User: The target is an HD domain-containing protein from Enterobacterales: MYTTFTQFLLGFSAALDLLDPEKGNRGARRAWIALSIALHRHLSPLSQRRVFVAALLREMGRGRHSPVDCHALIKNTALLADCADLITGDNPHHPENRLLDLADSLDLLTLNQYPRGYYPAQAIETLCDAIGSRYSLDDAIALRELSLDSEFWKTHVSVKLPETLQTLSPLPDHHLNDDELLTLSSLLAQVIDSHCHPGCAHSFSVAGYSATLAELYGFSKKGITRVRIAAMLHDLGKLALPAGLLGKKQPLTEFEMRQIKVHPQFTCKILSRIDGMHDIMQMASFHHERPNGSGYPFHLRSPQLDLGPRIIAVADNYAALRENRCYRSALSHEQSMKIMQESANSGCLDAGIVEALASYINAKALSVF

The starting design is a 77-residue minibinder: MSDDLSPEDRRRAIQELVEELEEDRRRYRRKGDPQVTDEEWRHYVAVRLLLASGGPPDEPIGLSYAEFRELYDELPR

Structure prediction before any mutation:
């Protein structure tokens, strides 16, 4: 089973929507409106593709927690490069950007409408006041014609909208190889780190340690790449958490810990909808499971807990201890290993993997001298 | 459209989410001594609704946050 570019983008969009939970699946709804207008107007295949991709990914470039130099990051991602301006809004007067602005405004104006899925008279009236100034007349005409079809509004709020967008996607039927998947996942990892660990490349550190450990345990070249992808995405579900909670200097309350413990469920749910990523989903979602069964969210234990999640758990713990945090300075290798060996002794981490990491780091330090 | 959650299945999913939220509310927002601010609670409810909406493919809740809050805020306490 393989992953298509459209399927990955739908998952990426769902992850970005976590940044504002009150708005739900905003990327998909924006893409439905924008693609519908583009199709109705018979825009070129290139324009259809650009508005579809940018509608799905727009939260990445216009959000409060966008990565530093987001435009450049997107521009350097071959599969997304021609959409960088639209995603970040760097060319606001471009006709495609004005189309996306219309789709955004319509979606937001209908968000609080009750009942949803019907002709939104008030929203349409509000948008009419901006025709010719903010929105193009041709796009507005297309929207008015689309709005006469009750199925347009029902689809806009449908729980099946992602499946509809996959069917209608203007993108070529392109199967991502593992290197392409790694590159796209790296972009998403930068969004995750910008939100969860400003100024720190935590997801990339975890990926590096995890890849090394996977190699030591005899994973194939393909297996190592897939472990790297899973490690990059392991904190995906934290996008739903407030940045203030993630950067808190004081100890977490019981309620705050309960909030944090929700994130692997989001990671699991988003990745499980992407064909060809089941192994990555398991590795990225189960990294808080503990061999002794005291982990979350599923309370898995050995032997039900595969080697990949156990590797990532060790890599994540080590990376976190070696990083500066808002509540403490980075710990030394020796301090980190003491804490992790105590965790392994209680069954919270895989003892063999902790020892393998210790030996590797110690050997690497000696080889420098 | 034709695969949208039925009205009865939607009501059941809403009821299950509400029951979970009420347990958390009693635990963390005790009357007279709430451990969680109104703003923190609002965000948590939005997160939990989003999780339920993005949950298993066969049981999504199809309500917006505003629609859910209207129903939830009208429940007797």
């Amino acid at each position: 089973m393989y992953t298509t570019f459209t399927q990955f983008l739908l998952g990426f969009s769902a992850a970005l929507d976590l940044l504002d939970p009150e708005k739900g699946n905003r990327g998909a709804r924006r893409a439905w409106i924008a693609l519908s207008i583009a199709l109705h107007r018979h825009l070129s295949p290139l324009s259809q593709r650009r508005v579809f991709v940018a509608a799905l990914l727009r939260e990445m470039g216009r959000g409060r927690h966008s990565p530093v130099d987001c435009h450049a990051l997107i521009k350097n991602t071959a599969l997304l490069a021609d959409c960088a301006d639209l995603i970040t809004g760097d060319n606001p007067h471009h006709p495609e950007n004005r189309l996306l602005d219309l789709a955004d405004s319509l979606d937001l104006l209908t968000l609080n409408q009750y009942p949803r899925g019907y002709y939104p008279a008030q929203a349409i009236e509000t948008l009419c006041d901006a025709i010719g100034s903010r929105y193009s007349l041709d796009d507005a005409i297309a929207l008015r014609e689309l709005s006469l079809d009750s199925e347009f509004w029902k689809t806009h709020v449908s729980v099946k909208l992602p499946e509809t967008l996959q069917t209608l996607s203007p993108l070529p039927d392109h199967h991502l190889n593992d290197d392409e998947l790694l590159t796209l996942s790296s972009l998403l990892a930068q969004v995750i780190d910008s939100h969860c660990h400003p100024g720190c490349a935590h997801s990339f550190s975890v990926a590096g340690y995890s890849a090394t450990l996977a190699e030591l345990y005899g994973f194939s070249k393909k297996g190592i790449t897939r472990v790297r992808i899973a490690a990059m995405l392991h904190d995906l579900g934290k996008l739903a958490l407030p940045a203030g909670l993630l950067g808190k200097k004081q100890p977490l309350t019981e309620f705050e810990m309960r909030q944090i413990k929700v994130h692997p469920q989001f990671t699991c749910k988003i990745l499980s909808r992407i064909d060809g990523m089941h192994d990555i989903m398991q590795m990225a979602s189960f990294h808080h499971e503990r061999p002794n069964g005291s982990g979350y969210p599923f309370h898995l234990r050995s032997p039900q807990l595969d080697l990949g999640p156990r590797i990532i758990a060790v890599a994540d713990n080590y990376a976190a201890l070696r990083e500066n945090r808002c509540y403490r300075s980075a710990l030394s290798h020796e301090q980190s290993m003491k804490i992790m060996q105590e965790s392994a002794n209680s069954g919270c981490l895989d003892a063999g993997i902790v020892e393998a990491l210790a030996s590797y780091i110690n050997a690497k330090a000696l080889s420098v001298f | 459209m034709s695969d949208d959650l039925s009205p009865e299945d939607r009501r059941r999913a809403i009821q299950e989410l509400v029951e979970e939220l009420e347990e958390d509310r009693r635990r963390y927002r005790r009357k007279g001594d709430p451990q969680v601010t109104d703003e923190e609670w609002r965000h948590y409810v939005a997160v939990r609704l989003l999780l339920a909406s993005g949950g298993p493919p066969d049981e999504p809740i199809g309500l917006s946050y505003a629609e859910f809050r209207e129903l939830y805020d009208e429940l007797p306490r």

How does it sit?

Expert: All structures and outcomes here are computed predictions, not measurements. The binder's second helix is central, with His43, Ala46, Val47, Leu50 and Leu51 covering a largely nonpolar patch around target Pro21 and Phe266. Binder Tyr28 and Tyr44 rest against target Phe255. The binder's Arg42, Arg27 and Asp24 form salt bridges with target Glu22, Glu254 and Arg258, respectively.

User: What does valine in place of the binder's Arg27 do?

Expert: It is predicted to be harmless, with no real gain, so the parent sequence stays. This first-helix position loses its salt bridge to target Glu254, which suggests that the pair contributes little.

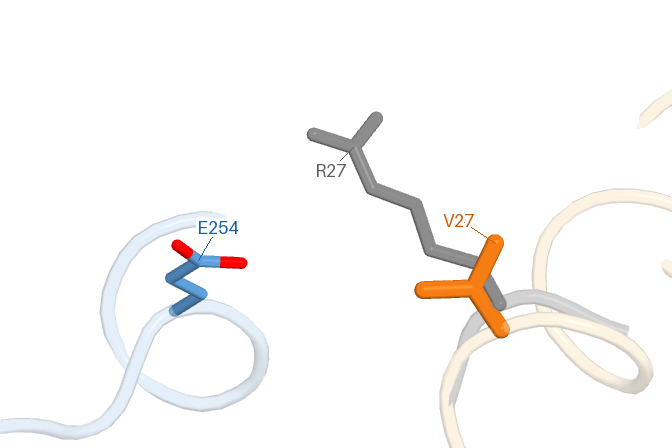
Valine in place of Arg27 near target Glu254, with the old side chain gray, the new one orange and the target blue. Each close-up shows one of several predicted models, with close polar atoms joined by dashes; the text counts only contacts that most of the models share.

User: And isoleucine in place of Arg42, with aspartate in place of Glu70?

Expert: This step comes out far behind in the prediction. Isoleucine cannot keep the salt bridge to target Glu22, while binder Glu70 has no steady partner to lose. No reliable placement emerges, and the two effects cannot be separated.

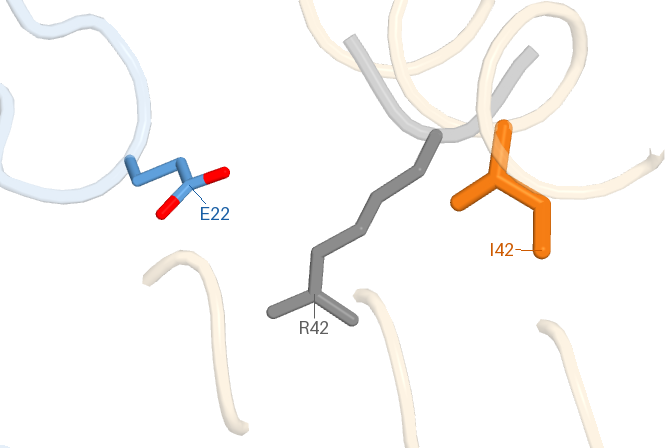
Isoleucine in place of Arg42, beside target Glu22.

User: What about glutamine in place of Val47 and tryptophan in place of Glu67?

Expert: They are predicted to weaken binding greatly, leaving the binder's position uncertain. Val47 nestles against target Pro21, Ala240 and Phe266, where a polar amide may fit poorly. Binder Glu67 only grazes target Pro115, but its mutation could also contribute.

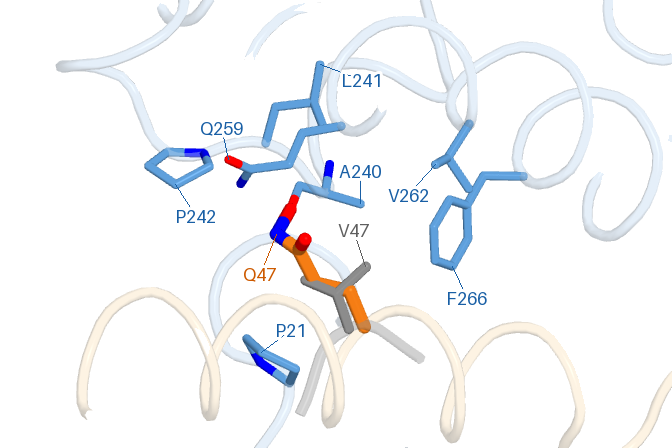
Glutamine in place of Val47, among target residues including Pro21, Ala240 and Phe266.

User: Tryptophan in place of Ala46?

Expert: That is predicted to be harmful. Alanine fits against target Pro21 and Glu22, whereas tryptophan hardly reaches Pro21. The binder shifts and its His43 leaves that proline, suggesting too little room for the large ring.

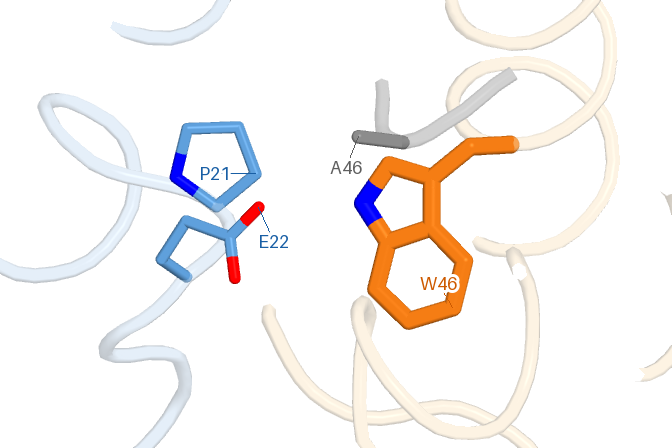
Tryptophan in place of Ala46, with target Pro21 and Glu22.

User: How does leucine in place of Arg48 fare?

Expert: It comes out far behind in the prediction. A positive charge near target Arg258 disappears, but leucine finds no lasting contact and the binder moves. Removing an apparent repulsion is evidently not enough.

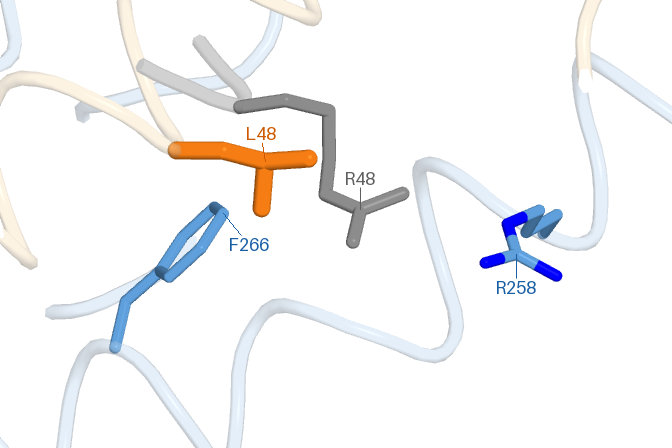
Leucine in place of Arg48, with target Arg258 and Phe266.

User: And proline in place of Gly55?

Expert: This mutation is predicted to strengthen binding and joins the parent sequence. The loop glycine only brushes target Lys269 and Arg273, while proline rests on Arg273. The binder shifts, gaining a salt bridge from its Asp58 to target Arg273 and losing the one from its Arg42 to target Glu22. Proline's rigid ring may steady the loop.

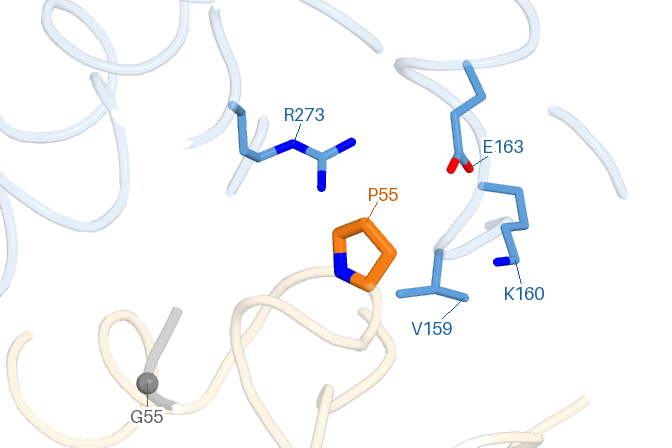
Proline in place of Gly55 near target Val159 and Arg273, with the old binder overlaid on the new pose.

User: What about tyrosine in place of Gly62?

Expert: It is predicted to weaken binding. Tyrosine makes fuller contact with target Val159, but binder Asp58 loses its salt bridge to target Arg273. The loop may need glycine's backbone freedom.

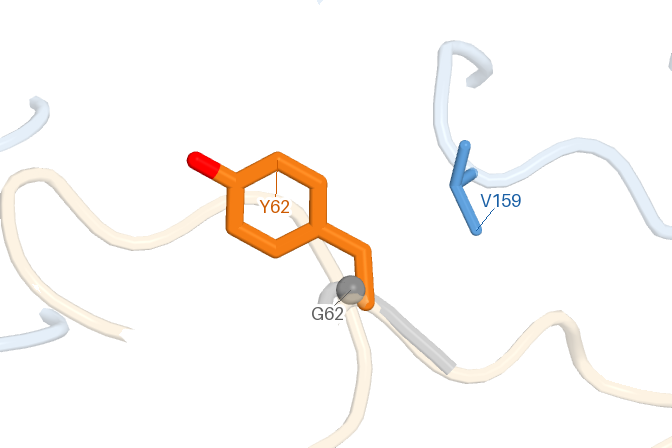
Tyrosine in place of Gly62, beside target Val159.

User: Leucine in place of Tyr65?

Expert: In the prediction, it comes out behind. This third-helix tyrosine lies against target Arg29 and Leu111, while leucine meets target Glu22. Binder Phe68 and Tyr72 lose their contacts with that glutamate, and a new salt bridge to it from binder Arg69 apparently fails to compensate.

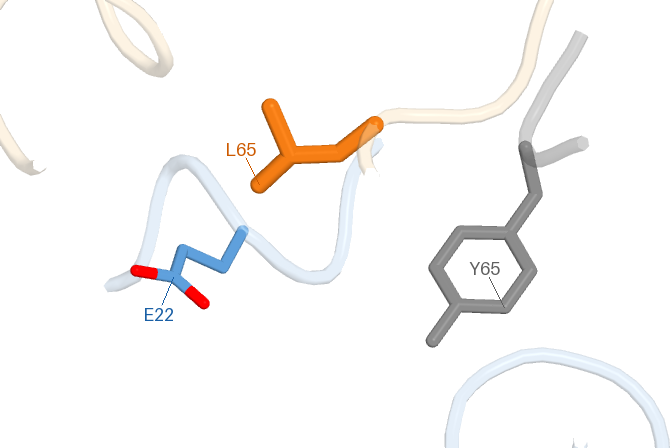
Leucine in place of Tyr65 near target Glu22, with the old binder overlaid on the new pose.

User: How about phenylalanine in place of Tyr28, with histidine in place of Arg48?

Expert: The pair is predicted to be helpful, and both enter the parent sequence. Phenylalanine keeps the ring against target Phe255 and Arg258 and adds contact with target Glu254. Histidine, usually neutral, lightly touches target Val262 and may ease repulsion from Arg258 while remaining polar, unlike leucine. Neither mutation can be credited alone.

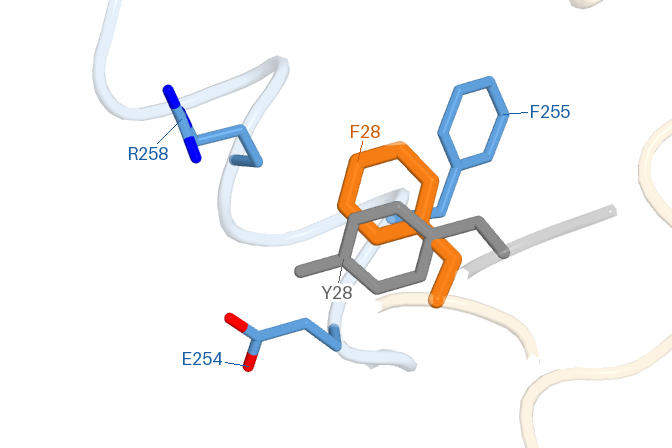
Phenylalanine in place of Tyr28, with target Glu254, Phe255 and Arg258.

User: And leucine in place of Phe28, with alanine in place of Tyr65?

Expert: This step comes out behind in the prediction. Leucine keeps the same partners, while alanine trades target Glu22, Lys23 and Gly24 for Arg29, Leu111 and Val157. Losing the broad surface of either aromatic ring could be responsible.

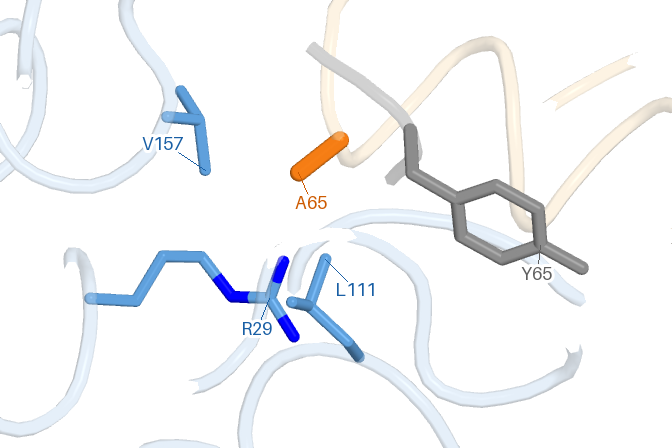
Alanine in place of Tyr65 near target Arg29, Leu111 and Val157, with the old binder overlaid on the new pose.

User: Proline in place of Gly62?

Expert: It is predicted to be harmful. Both residues just skim target Val159, but binder Pro55 loses contact with that valine, and binder Arg27 and Arg42 lose salt bridges. As with tyrosine, restricting the backbone here may be the cost.

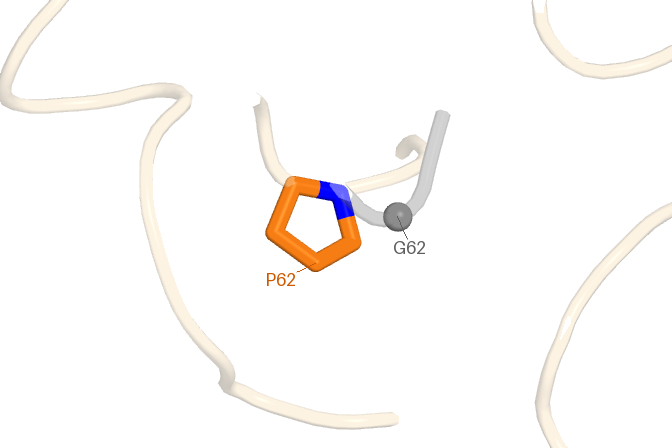
Proline in place of Gly62, with no target residue close enough to draw.

User: What does lysine in place of Ala46 do?

Expert: It is predicted to weaken binding sharply. Lysine keeps alanine's partners and adds a salt bridge to target Glu22, but binder Arg42 loses its own, and binder His43 leaves target Pro21. Together with the tryptophan result, this suggests a position suited to a small side chain.

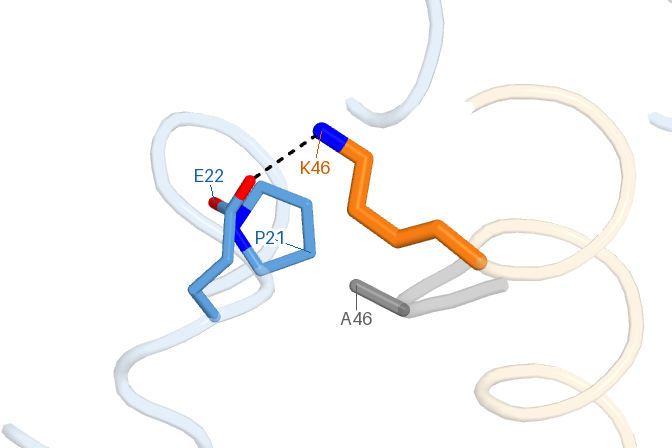
Lysine in place of Ala46, with target Pro21 and Glu22.

User: Glycine in place of Glu40, with lysine in place of Asp73?

Expert: Together they come out behind in the prediction. Glu40's contact with target Phe255 disappears, as does Asp73's faint touch on target Arg116, and the binder shifts. Glycine may also loosen the second helix, though either mutation could matter.

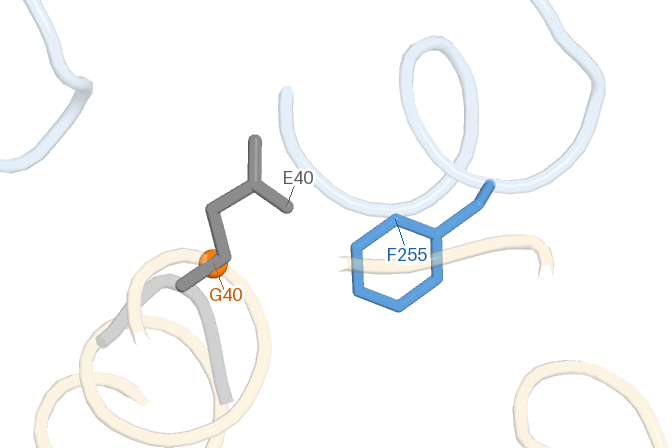
Glycine in place of Glu40, near target Phe255.

User: And asparagine in place of Ser53?

Expert: That is predicted to be very harmful. The backbone hydrogen bond between this loop position and target Lys269 is lost, and the binder moves, taking its Pro55 off target Val159. Serine may support a loop shape that asparagine disturbs.

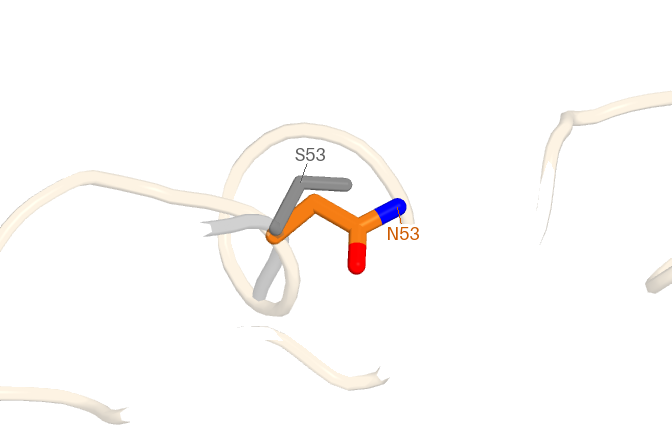
Asparagine in place of Ser53, with no target residue near enough to show.

User: What about valine in place of Asp33, with aspartate in place of Tyr44?

Expert: The pair comes out far behind in the prediction. In the parent sequence, loop residue Asp33 hydrogen-bonds to the backbone of target Glu254 and Phe255, and Tyr44 lies against target Phe255, Arg258 and Gln259. The binder now sits differently, with valine on target Met281 and Phe298 and aspartate on target Gln265. Losing the hydrogen bonds, the ring or both may dislodge it.

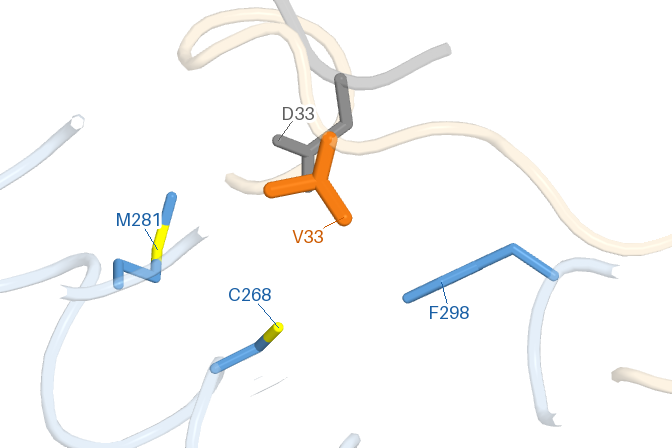
Valine in place of Asp33 near target Cys268, Met281 and Phe298, with the old binder overlaid on the new pose.

User: Which design is best overall, and what does this target want?

Expert: The best carries proline in place of Gly55, phenylalanine in place of Tyr28 and histidine in place of Arg48, and comes out far ahead of the start in the prediction: MSDDLSPEDRRRAIQELVEELEEDRRRFRRKGDPQVTDEEWRHYVAVHLLLASGPPPDEPIGLSYAEFRELYDELPR

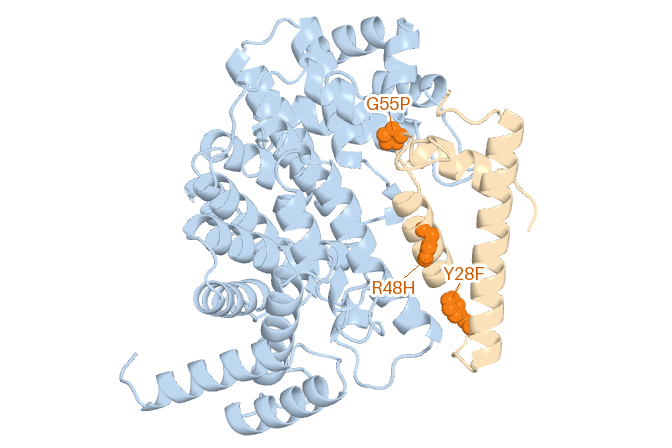
The final complex, with the target pale blue, the binder pale orange and the mutated side chains as orange spheres.

The predictions favor a close-fitting helix over target Pro21 and Phe266, with a small residue at binder position 46 and nonpolar ones at 47, 50 and 51. Around target Phe255, they favor aromatic rings at binder positions 28 and 44 and a hydrogen-bond acceptor at 33. Evidence for 28, 33, 44 and 47 comes from paired mutations, and for 50 and 51 from contacts alone.

Elsewhere on the binder, they favor serine at 53, proline at 55, glycine at 62 and tyrosine at 65, with histidine at 48 alongside Phe28. They argue against bulk at 46, leucine at 48, and adding a contact or salt bridge at the expense of the surrounding fit.